Scientist: The target is cathepsin L, a cysteine protease from the sponge Geodia barretti. The site spans loops, strands and a little helix, and the binder is an antibody Fv.

Target: MSGSVAVPTGDEKELQAAVASVGPVAVAVDGRNKAFRYYSSGVYDASRCSSSNIQHAMVVTGYGTFSGKDYWLVKNSWGSHWGMEGYILMSRNQYNQCGIATDASYPTL

Starting design: VH: QVQLQQSGAELSKPGASVKMSCKASGYDMSLLRLHWIKQRPGQGLEWIGYINTFFDKIEYNQNFKDKATLTADKSSSTAYMELSSLTSEDSAVYYCAREYNFLDYWGQGTTLTVSS VL: DIQLTQSPSSLAVSAGDNVTMSCKSSQSVYDENLEEELLAWYQQKPGQSPKLLIYWASERYSGVPDRFTGSGSGTDFTLTISRVQVEDLAIYYCHQDYSGNTFGGGTKLEIK

In silico complex, binder last:
């Protein structure tokens, strides 16, 4: 039987550990801000998103640092013309911004 | 101040290859797609392809897959296009352009003349 | 492949006139997630590189005079230039990036 493992709520250190060990991790974010819809490039840093009211499903596929800013590499479902080849670089280690680590999980066997 | 500075005019013979450059300044080249566009004398614009150096992704117009090769050197912020097996049909002005909600900055163009 | 058909291929008008030119796509370029039409207009003056005028069908690029207006949706798009000036002499191209990248054939505007 398959199941899932939840990352501890809001714990970005544990989210990073999960991504490093298993790869893709399912997340939900607060994607209601127009800045998200019109995201083009760079590290997304939204001051007006909720860490608890999350409604947009996405997949964290990696993480890193770009120009001194820590990020999550997150795959959206809106095709390659949105964002950076269909990905968004979302702020990492910035107080669980947009709820990136609020409801994160990955499947098990 | 975003700038795309392209290499100078080229005069080539049929069958040869040519490599032209596009140097980006005023922004981080790795964040945005860089496109190449062909314009033959008195003709419209024809898309060749783009490169995204953050993902090492290249996409070509099918018509240019066997003609053009796109590369980049991130350390020098320079993109390159090589055209192979040149014919008179390759005589054109070639532009590079960056994509930020469409092609918002263009290089000045590189003129290639292929003479028999 | 999405084809873009521009009309007319050329036109000549007097300074001060209003002009309208058309770009028609072979299929919709509307993106449901962005809620935008993925169509742009460029101006290419003689001897110069193209310059972005309008993106998302109707959004004026920074520094573009308000006498340039883009409109339309789905497959039918227009560029309108009010009170045309001598410096508007150019070829105007439409461009879609919804699926691949396609340019229209251009509309040449001349000032009598």
């Amino acid at each position: 039987m398959s199941g899932s493992v939840a990352v501890p709520t809001g714990d970005e250190k544990e989210l990073q550990a999960a991504v490093a060990s298993v790869g893709p991790v399912a997340v939900a974010v607060d994607g209601r801000n127009k800045a998200f819809r019109y995201y083009s490039s760079g590290v997304y840093d939204a001051s007006r998103c909720s860490s608890s009211n999350i409604q947009h499903a996405m997949v964290v596929t990696g993480y890193g640092t770009f120009s001194g800013k820590d990020y999550w590499l997150v795959k959206n479902s809106w095709g390659s013309h949105w964002g950076m080849e269909g990905y968004i670089l979302m702020s990492r280690n910035q107080y669980n911004q947009c709820g990136i680590a609020t409801d994160a999980s990955y499947p098990t066997l | 101040q975003v700038q795309l500075q392209q290499s100078g005019a080229e005069l080539s013979k049929p069958g040869a290859s040519v490599k032209m450059s596009c140097k980006a300044s005023g922004y981080d080249m790795s964040l945005l797609r860089l496109h190449w566009i062909k314009q033959r004398p008195g003709q419209g614009l024809e898309w060749i392809g783009y490169i995204n150096t953050f993902f090492d992704k290249i996409e070509y117009n099918q018509n240019f897959k066997d003609k053009a090769t796109l590369t980049a050197d991130k350390s020098s912020s320079t993109a390159y296009m090589e055209l192979s097996s040149l014919t008179s049909e390759d005589s054109a002005v070639y532009y590079c352009a960056r994509e930020y909600n469409f092609l918002d900055y263009w290089g000045q163009g590189t003129t290639l003349t292929v003479s028999s | 492949d999405i084809q873009l058909t521009q009309s007319p291929s050329s036109l000549a008008v007097s300074a001060g006139d209003n002009v309208t030119m058309s770009c028609k796509s072979s299929q919709s370029v509307y993106d449901e997630n962005l809620e935008e039409e993925l169509l742009a207009w460029y101006q290419q003056k003689p001897g110069q590189s193209p310059k972005l005028l309008i993106y998302w069908a109707s959004e004026r690029y920074s520094g573009v005079p308000d006498r340039f207006t883009g409109s339309g949706s789905g497959t039918d798009f227009t560029l309108t230039i009010s009170r045309v000036q001598v410096e508007d002499l150019a070829i105007y191209y439409c461009h879609q990036d919804y699926s691949g990248n396609t340019f229209g054939g251009g509309t040449k505007l001349e000032i009598k």

Colleague: Every structure and outcome here is computed, and none is confirmed by experiment. Numbering is sequential along each chain. Binder residues are marked VH or VL, and the others are the target's.

Scientist: VH Ser30 grazes Phe66 and Met84, VH Leu31 rests on both and on Gly42, and VH Tyr50 hydrogen-bonds to Glu85. Do VH Ser30→Trp, VH Leu31→Ile and VH Tyr50→Pro improve binding?

Colleague: No, predicted binding is far worse, with no reliable pose. Proline cannot supply tyrosine's hydrogen bond and may distort the backbone, but any of these mutations could contribute.

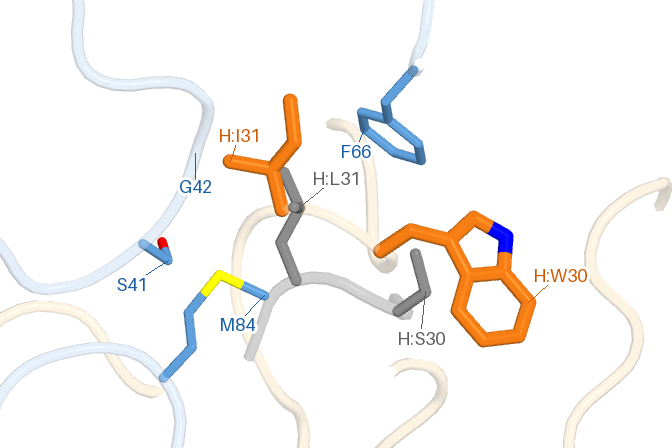
VH Leu31→Ile and VH Ser30→Trp near Gly42, Phe66 and Met84, with old side chains gray, new ones orange and target residues blue. Throughout, dashed lines are the polar contacts of just the one model drawn; the discussion ignores those that don't recur across predictions.

Scientist: Do VH Tyr50→Phe, VH Phe54→Pro and VH Tyr100→Asp push affinity up or down? VH Tyr50 bonds to Glu85, VH Phe54 lies against Tyr71, Met84 and Leu89, and VH Tyr100 meets Ser40.

Colleague: Sharply down, in the prediction. The placement is too uncertain to read contacts, though taking an aromatic ring off a hydrophobic patch is plausibly costly.

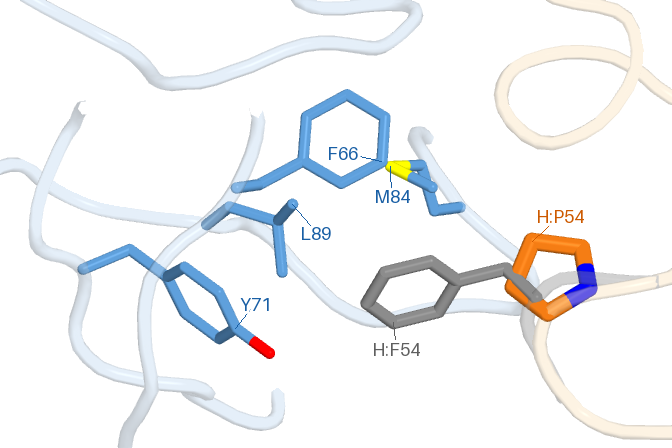
VH Phe54→Pro, laid onto the earlier pose, with Phe66, Tyr71, Met84 and Leu89.

Scientist: VL Leu34 touches Arg37 and Trp82. What happens to engagement with VL Leu34→Tyr, plus VH Leu31→Phe at Phe66 and VH Tyr50→Arg at Glu85?

Colleague: Much weaker engagement is expected, and no dependable arrangement emerges. The larger rings may not fit where the leucines sit.

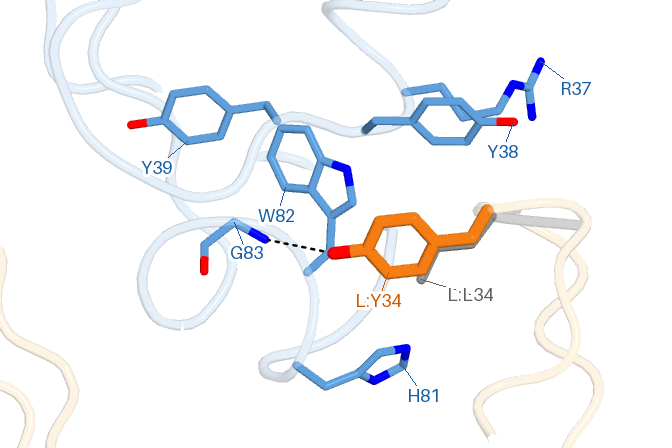
VL Leu34→Tyr beside Arg37, Tyr38, His81 and Trp82.

Scientist: VH Arg33 bonds to Ser80's backbone and pairs with Glu85, VH Asn101 brushes Ser40, and VL Leu34 meets Arg37 and Trp82. Could VH Arg33→Lys, VH Asn101→Val and VL Leu34→Phe cost some grip?

Colleague: Yes, the modelled grip loosens greatly. The phenylalanine reaches Arg37, Trp78 and Trp82, and the valine still brushes Ser40. Lysine keeps the salt bridge but loses Ser80, while VH Tyr50 and VH Asn52 lose contacts with Glu85. Arginine's branched tip may help organize that cluster.

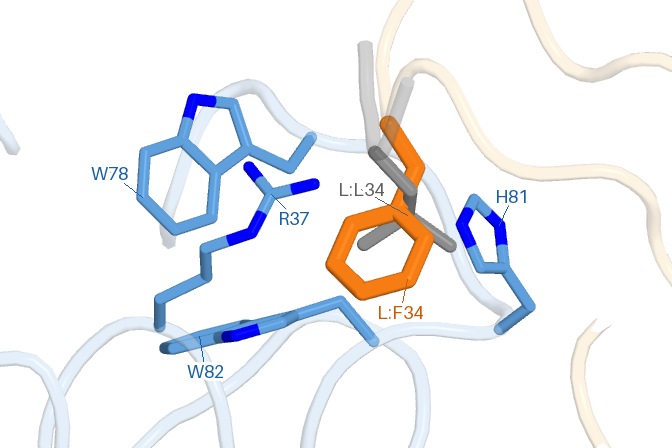
VL Leu34→Phe near Arg37, Trp78 and Trp82, with the old binder laid onto the new pose.

Scientist: VL Asn33 lies against Trp78 and hydrogen-bonds to it. How should VL Asn33→His compare with the reference, our best design so far?

Colleague: Predicted binding improves, so this becomes the reference. Histidine contacts Trp78 without that hydrogen bond in this pose, and VL Leu34 gains Tyr38. The compact, polar ring may fit beside tryptophan better than the amide does.

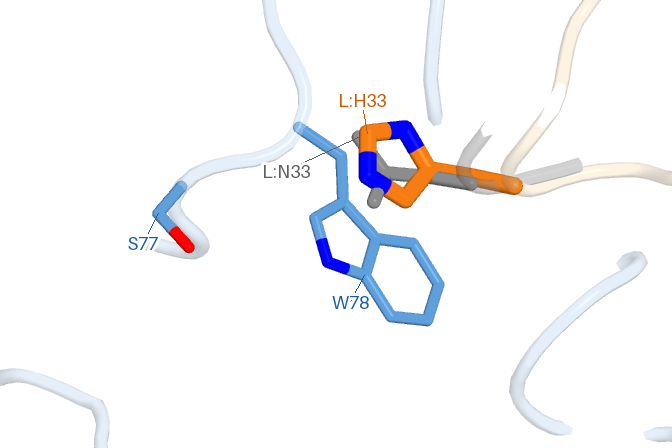
VL Asn33→His beside Ser77 and Trp78.

Scientist: VL Glu35 forms a salt bridge with Arg37. Is the VL Glu35→Asp variant stronger or weaker?

Colleague: Neither; computed binding is about equal, so the reference stays. The shorter acid hardly reaches Arg37, suggesting that this bridge adds little.

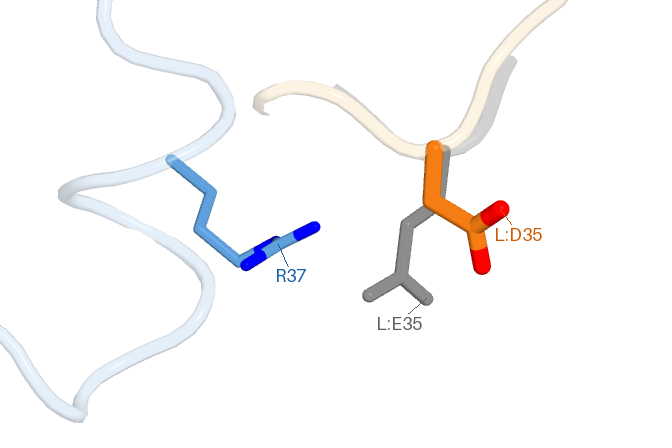
VL Glu35→Asp beside Arg37.

Scientist: Do VH Ser30→Val, VH Arg33→Tyr and VL His33→Tyr help binding? The serine skims Phe66 and Met84, the arginine holds Ser80 and Glu85, and the histidine meets Trp78.

Colleague: No, binding is predicted to fall steeply, and the pose is unreliable. Tyrosine cannot replace arginine's positive charge beside Glu85, which is one possible cause.

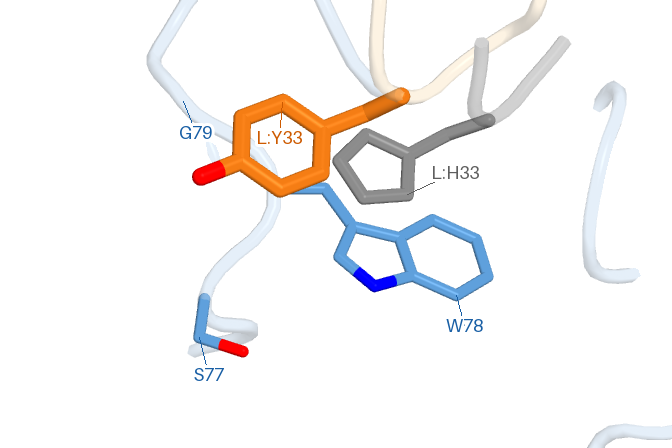
VL His33→Tyr with Ser77, Trp78 and Gly79.

Scientist: VH Leu31 touches Phe66, VH Phe55 covers Leu73, Met84, Glu85 and Tyr87, and VL Leu34 meets Arg37 and Tyr38. Which way do VH Leu31→Trp, VH Phe55→Tyr and VL Leu34→Asp move affinity?

Colleague: Far down, by prediction, with no trustworthy placement. Extra bulk or polarity at these hydrophobic contacts may be responsible.

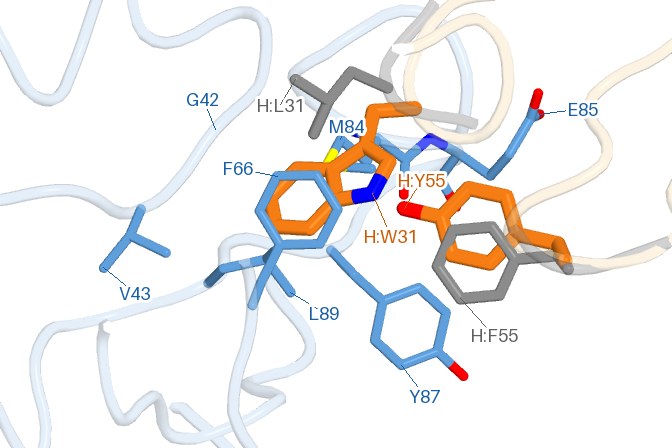
VH Leu31→Trp and VH Phe55→Tyr, laid onto the earlier pose, near Phe66, Met84, Glu85 and Tyr87.

Scientist: VH Ser30 skims Phe66 and Met84, VH Asn52 hydrogen-bonds to Glu85, and VL Asp97 has no consistent contact. Predict engagement with VH Ser30→Glu, VH Asn52→Leu and VL Asp97→Gly.

Colleague: Stronger engagement is expected, and all three enter the reference. The glutamate settles against Phe66, the leucine against Glu85 without a hydrogen bond, and the glycine just reaches His81. Added packing may outweigh the lost bond, though no single mutation can take the credit.

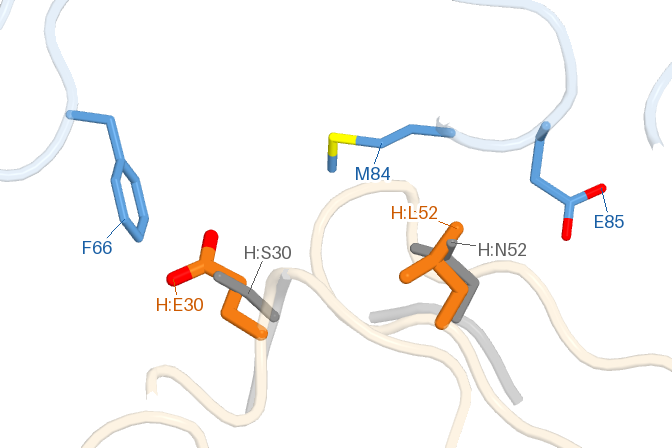
VH Asn52→Leu and VH Ser30→Glu with Phe66, Met84 and Glu85.

Scientist: VH Phe54 and VH Phe55 cover the patch around Met84, and VL Tyr98 leans on His81. Could VH Phe54→Tyr, VH Phe55→Leu and VL Tyr98→Leu loosen the grip?

Colleague: Yes, the predicted grip is much looser, and no pose is convincing. The patch may prefer plain phenyl rings, or His81 may need its aromatic neighbour.

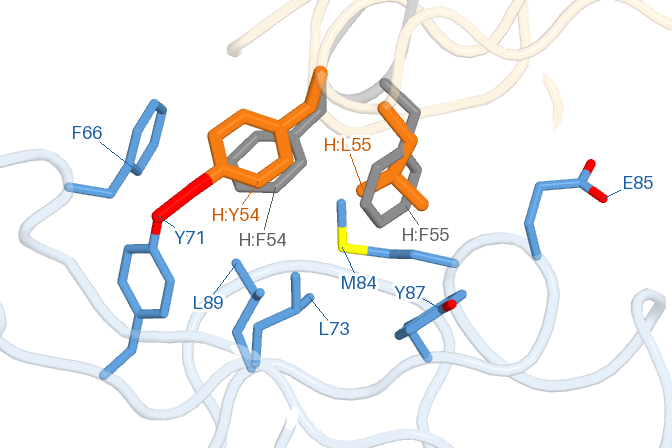
VH Phe54→Tyr and VH Phe55→Leu among Tyr71, Leu73, Met84, Tyr87 and Leu89.

Scientist: VH Asp28 touches Phe66, VH Leu31 touches Phe66 and Met84, and VL His33 now hydrogen-bonds to Trp78. How do VH Asp28→Met, VH Leu31→Val and VL His33→Phe fare against the reference?

Colleague: Modelled binding is severely impaired. Each new residue keeps the same partners, but phenylalanine cannot make the hydrogen bond, and VL Leu34 loses Tyr38. These modest changes don't fully explain the drop.

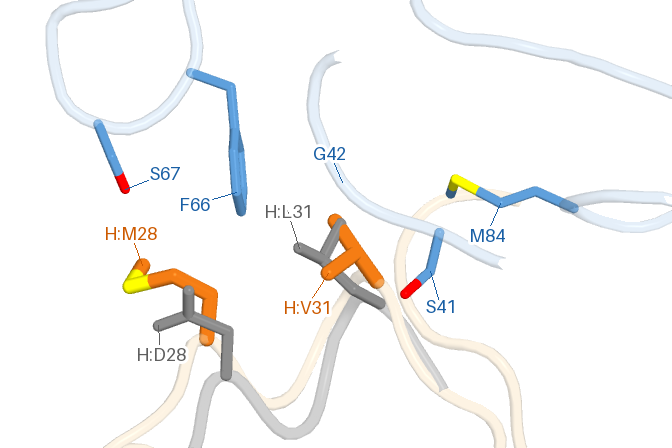
VH Leu31→Val and VH Asp28→Met near Phe66, Ser67 and Met84.

Scientist: VH Tyr100 rests on Ser40 and VL Leu34 on Tyr38, while VL Leu39 makes no lasting contact. Stronger or weaker with VH Tyr100→Lys, VL Leu34→Ile and VL Leu39→Phe?

Colleague: Stronger, as computed, and this becomes the reference. Neither the lysine nor the phenylalanine holds the target, but the isoleucine meets Tyr38, His81 and Trp82. VL Glu35 and VL Glu36 add packing against Arg37 and Tyr38 respectively. That loop may sit better, though the mutations' effects cannot be separated.

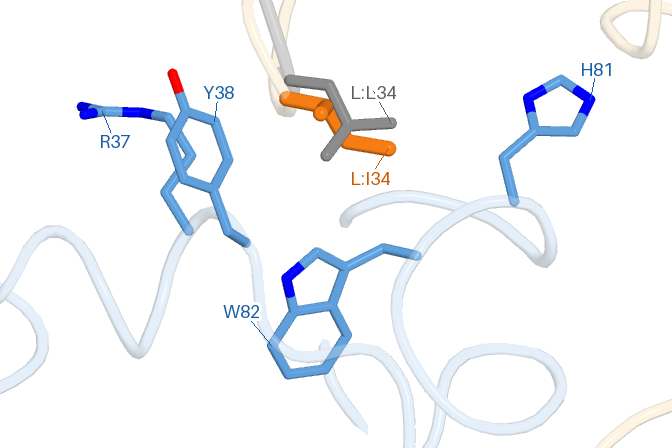
VL Leu34→Ile with Arg37, Tyr38, His81 and Trp82.

Scientist: VH Lys57 forms a salt bridge with Glu85, VL Glu36 bonds to Tyr38, and VL Glu37 has no regular partner. Do VH Lys57→His, VL Glu36→Gln and VL Glu37→Asp improve binding?

Colleague: No, predicted binding stays about the same, and the reference stands. Histidine hydrogen-bonds to Glu85 and glutamine to Tyr38, so neutral polar partners may suffice. VH Leu52 gains Met84, perhaps offset by VH Glu59 approaching the like-charged Glu85.

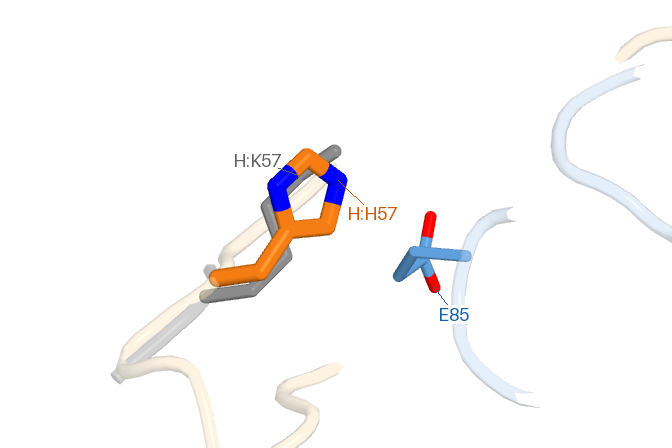
VH Lys57→His beside Glu85.

Scientist: VL Glu35 lies along Arg37 and pairs with its charge. Does VL Glu35→Lys push affinity up or down?

Colleague: Neither, the prediction suggests, so glutamate stays. Lysine still lies along Arg37, and VL Ile34 gains a backbone hydrogen bond to that arginine. Again the salt bridge seems dispensable.

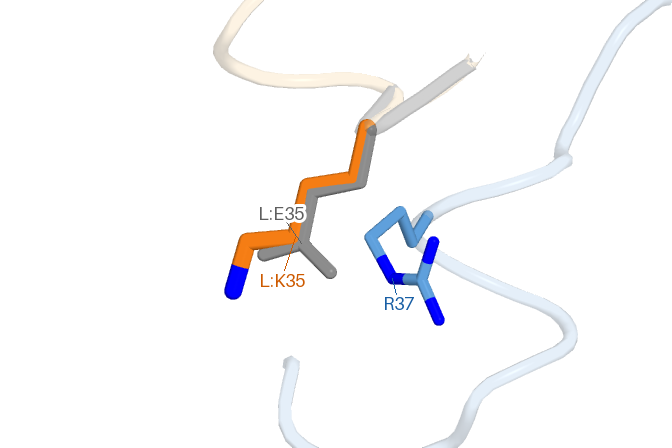
VL Glu35→Lys beside Arg37.

Scientist: VH Leu31 and VH Phe55 both touch Met84, and VL Tyr98 holds His81 through packing and a backbone bond. What engagement follows VH Leu31→Val, VH Phe55→Tyr and VL Tyr98→Gln?

Colleague: Far weaker engagement is predicted. Valine adds Ser41 and tyrosine bonds to Met84's backbone, but glutamine keeps only the backbone bond. VL Ile34 also loses His81, VL Glu35 its packing against Arg37, and VH Lys57 its salt bridge. Those losses may outweigh the gains.

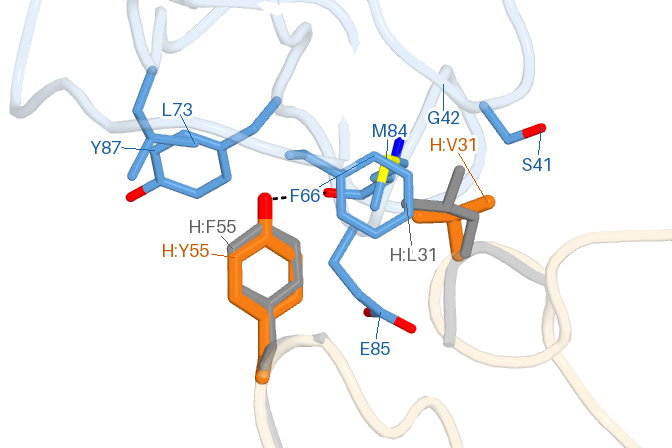
VH Phe55→Tyr and VH Leu31→Val with Ser41, Phe66, Met84, Glu85 and Tyr87.

Scientist: VH Tyr50 bonds to Glu85, VL His33 meets Trp78, and VL Leu38 meets His81. Could VH Tyr50→Arg, VL His33→Gly and VL Leu38→Val cost grip?

Colleague: Yes, the computed grip slackens greatly. Each replacement only grazes its partner, and packing against Phe66, Tyr38 and Arg37 thins, although VL Asp31 gains some against His81. The smaller residues probably leave gaps, and opposite charge alone doesn't seem to secure Glu85.

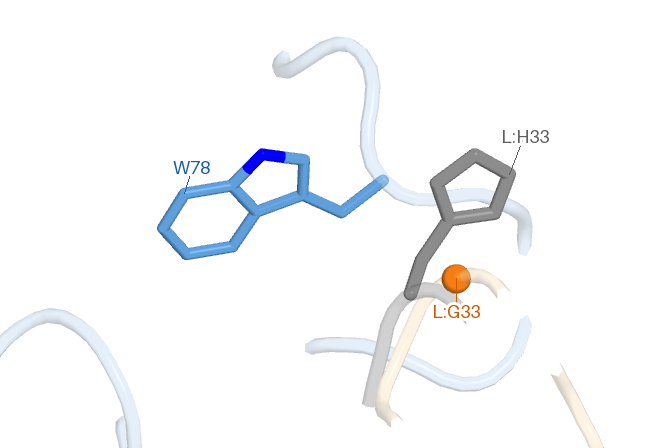
VL His33→Gly beside Trp78, with the old binder laid onto the new pose.

Scientist: VH Asp28 touches Phe66, while VL Leu38 and VL Tyr98 touch His81. How do VH Asp28→Ile, VL Leu38→Thr and VL Tyr98→Val compare with the reference?

Colleague: Binding is expected to be impaired. The isoleucine keeps Phe66, but both VL replacements lose His81, as does VL Ile34, and the Arg37 salt bridge goes. New contacts from VH Leu32 to Ser41 and VH Asn101 to Tyr38 apparently cannot make up for uncovering His81.

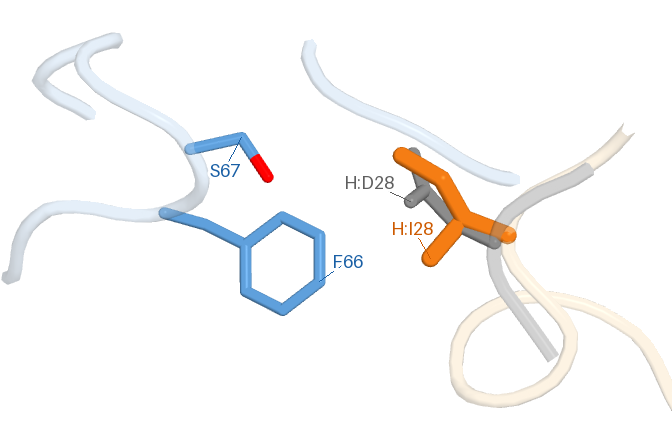
VH Asp28→Ile beside Phe66 and Ser67.

Scientist: Which design is best overall?

Colleague: The one carrying VH Ser30→Glu, VH Asn52→Leu, VH Tyr100→Lys, VL Asn33→His, VL Leu34→Ile, VL Leu39→Phe and VL Asp97→Gly. It is predicted to bind far better than the start, with a confidently modelled interface.

Final design: VH: QVQLQQSGAELSKPGASVKMSCKASGYDMELLRLHWIKQRPGQGLEWIGYILTFFDKIEYNQNFKDKATLTADKSSSTAYMELSSLTSEDSAVYYCAREKNFLDYWGQGTTLTVSS VL: DIQLTQSPSSLAVSAGDNVTMSCKSSQSVYDEHIEEELFAWYQQKPGQSPKLLIYWASERYSGVPDRFTGSGSGTDFTLTISRVQVEDLAIYYCHQGYSGNTFGGGTKLEIK

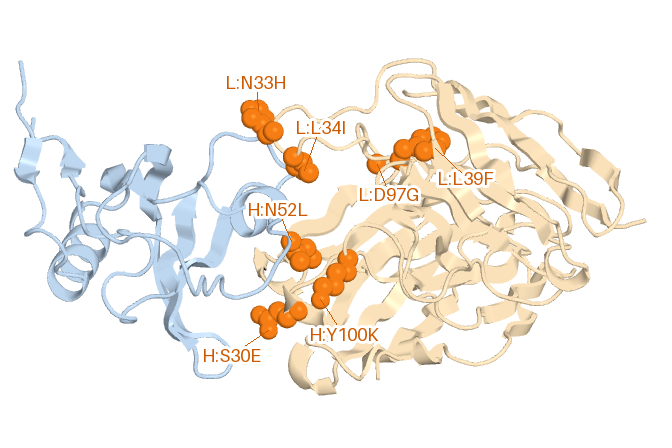
The final complex, with the target pale blue, the binder pale orange and side chains that differ from the start as orange spheres.

Scientist: What does this target want from a binder?

Colleague: The predictions favor hydrophobic cover around Phe66 and Met84 from VH Leu31, VH Phe54 and VH Phe55. At Glu85 they favor positive charge and hydrogen-bond donors from VH Arg33, VH Tyr50 and VH Lys57, with VH Leu52 packed alongside. They also favor VL His33 against Trp78, a polar partner for Tyr38, and VL Ile34, VL Leu38 and VL Tyr98 enclosing His81.

Charge appears negotiable at VL Glu35, and perhaps at VL Glu36 and VH Lys57. The predictions argue against replacing VH Arg33 or VH Tyr50, reshaping the hydrophobic trio, or shrinking the side chains around His81, though each of those warnings rests on mutations made in combination.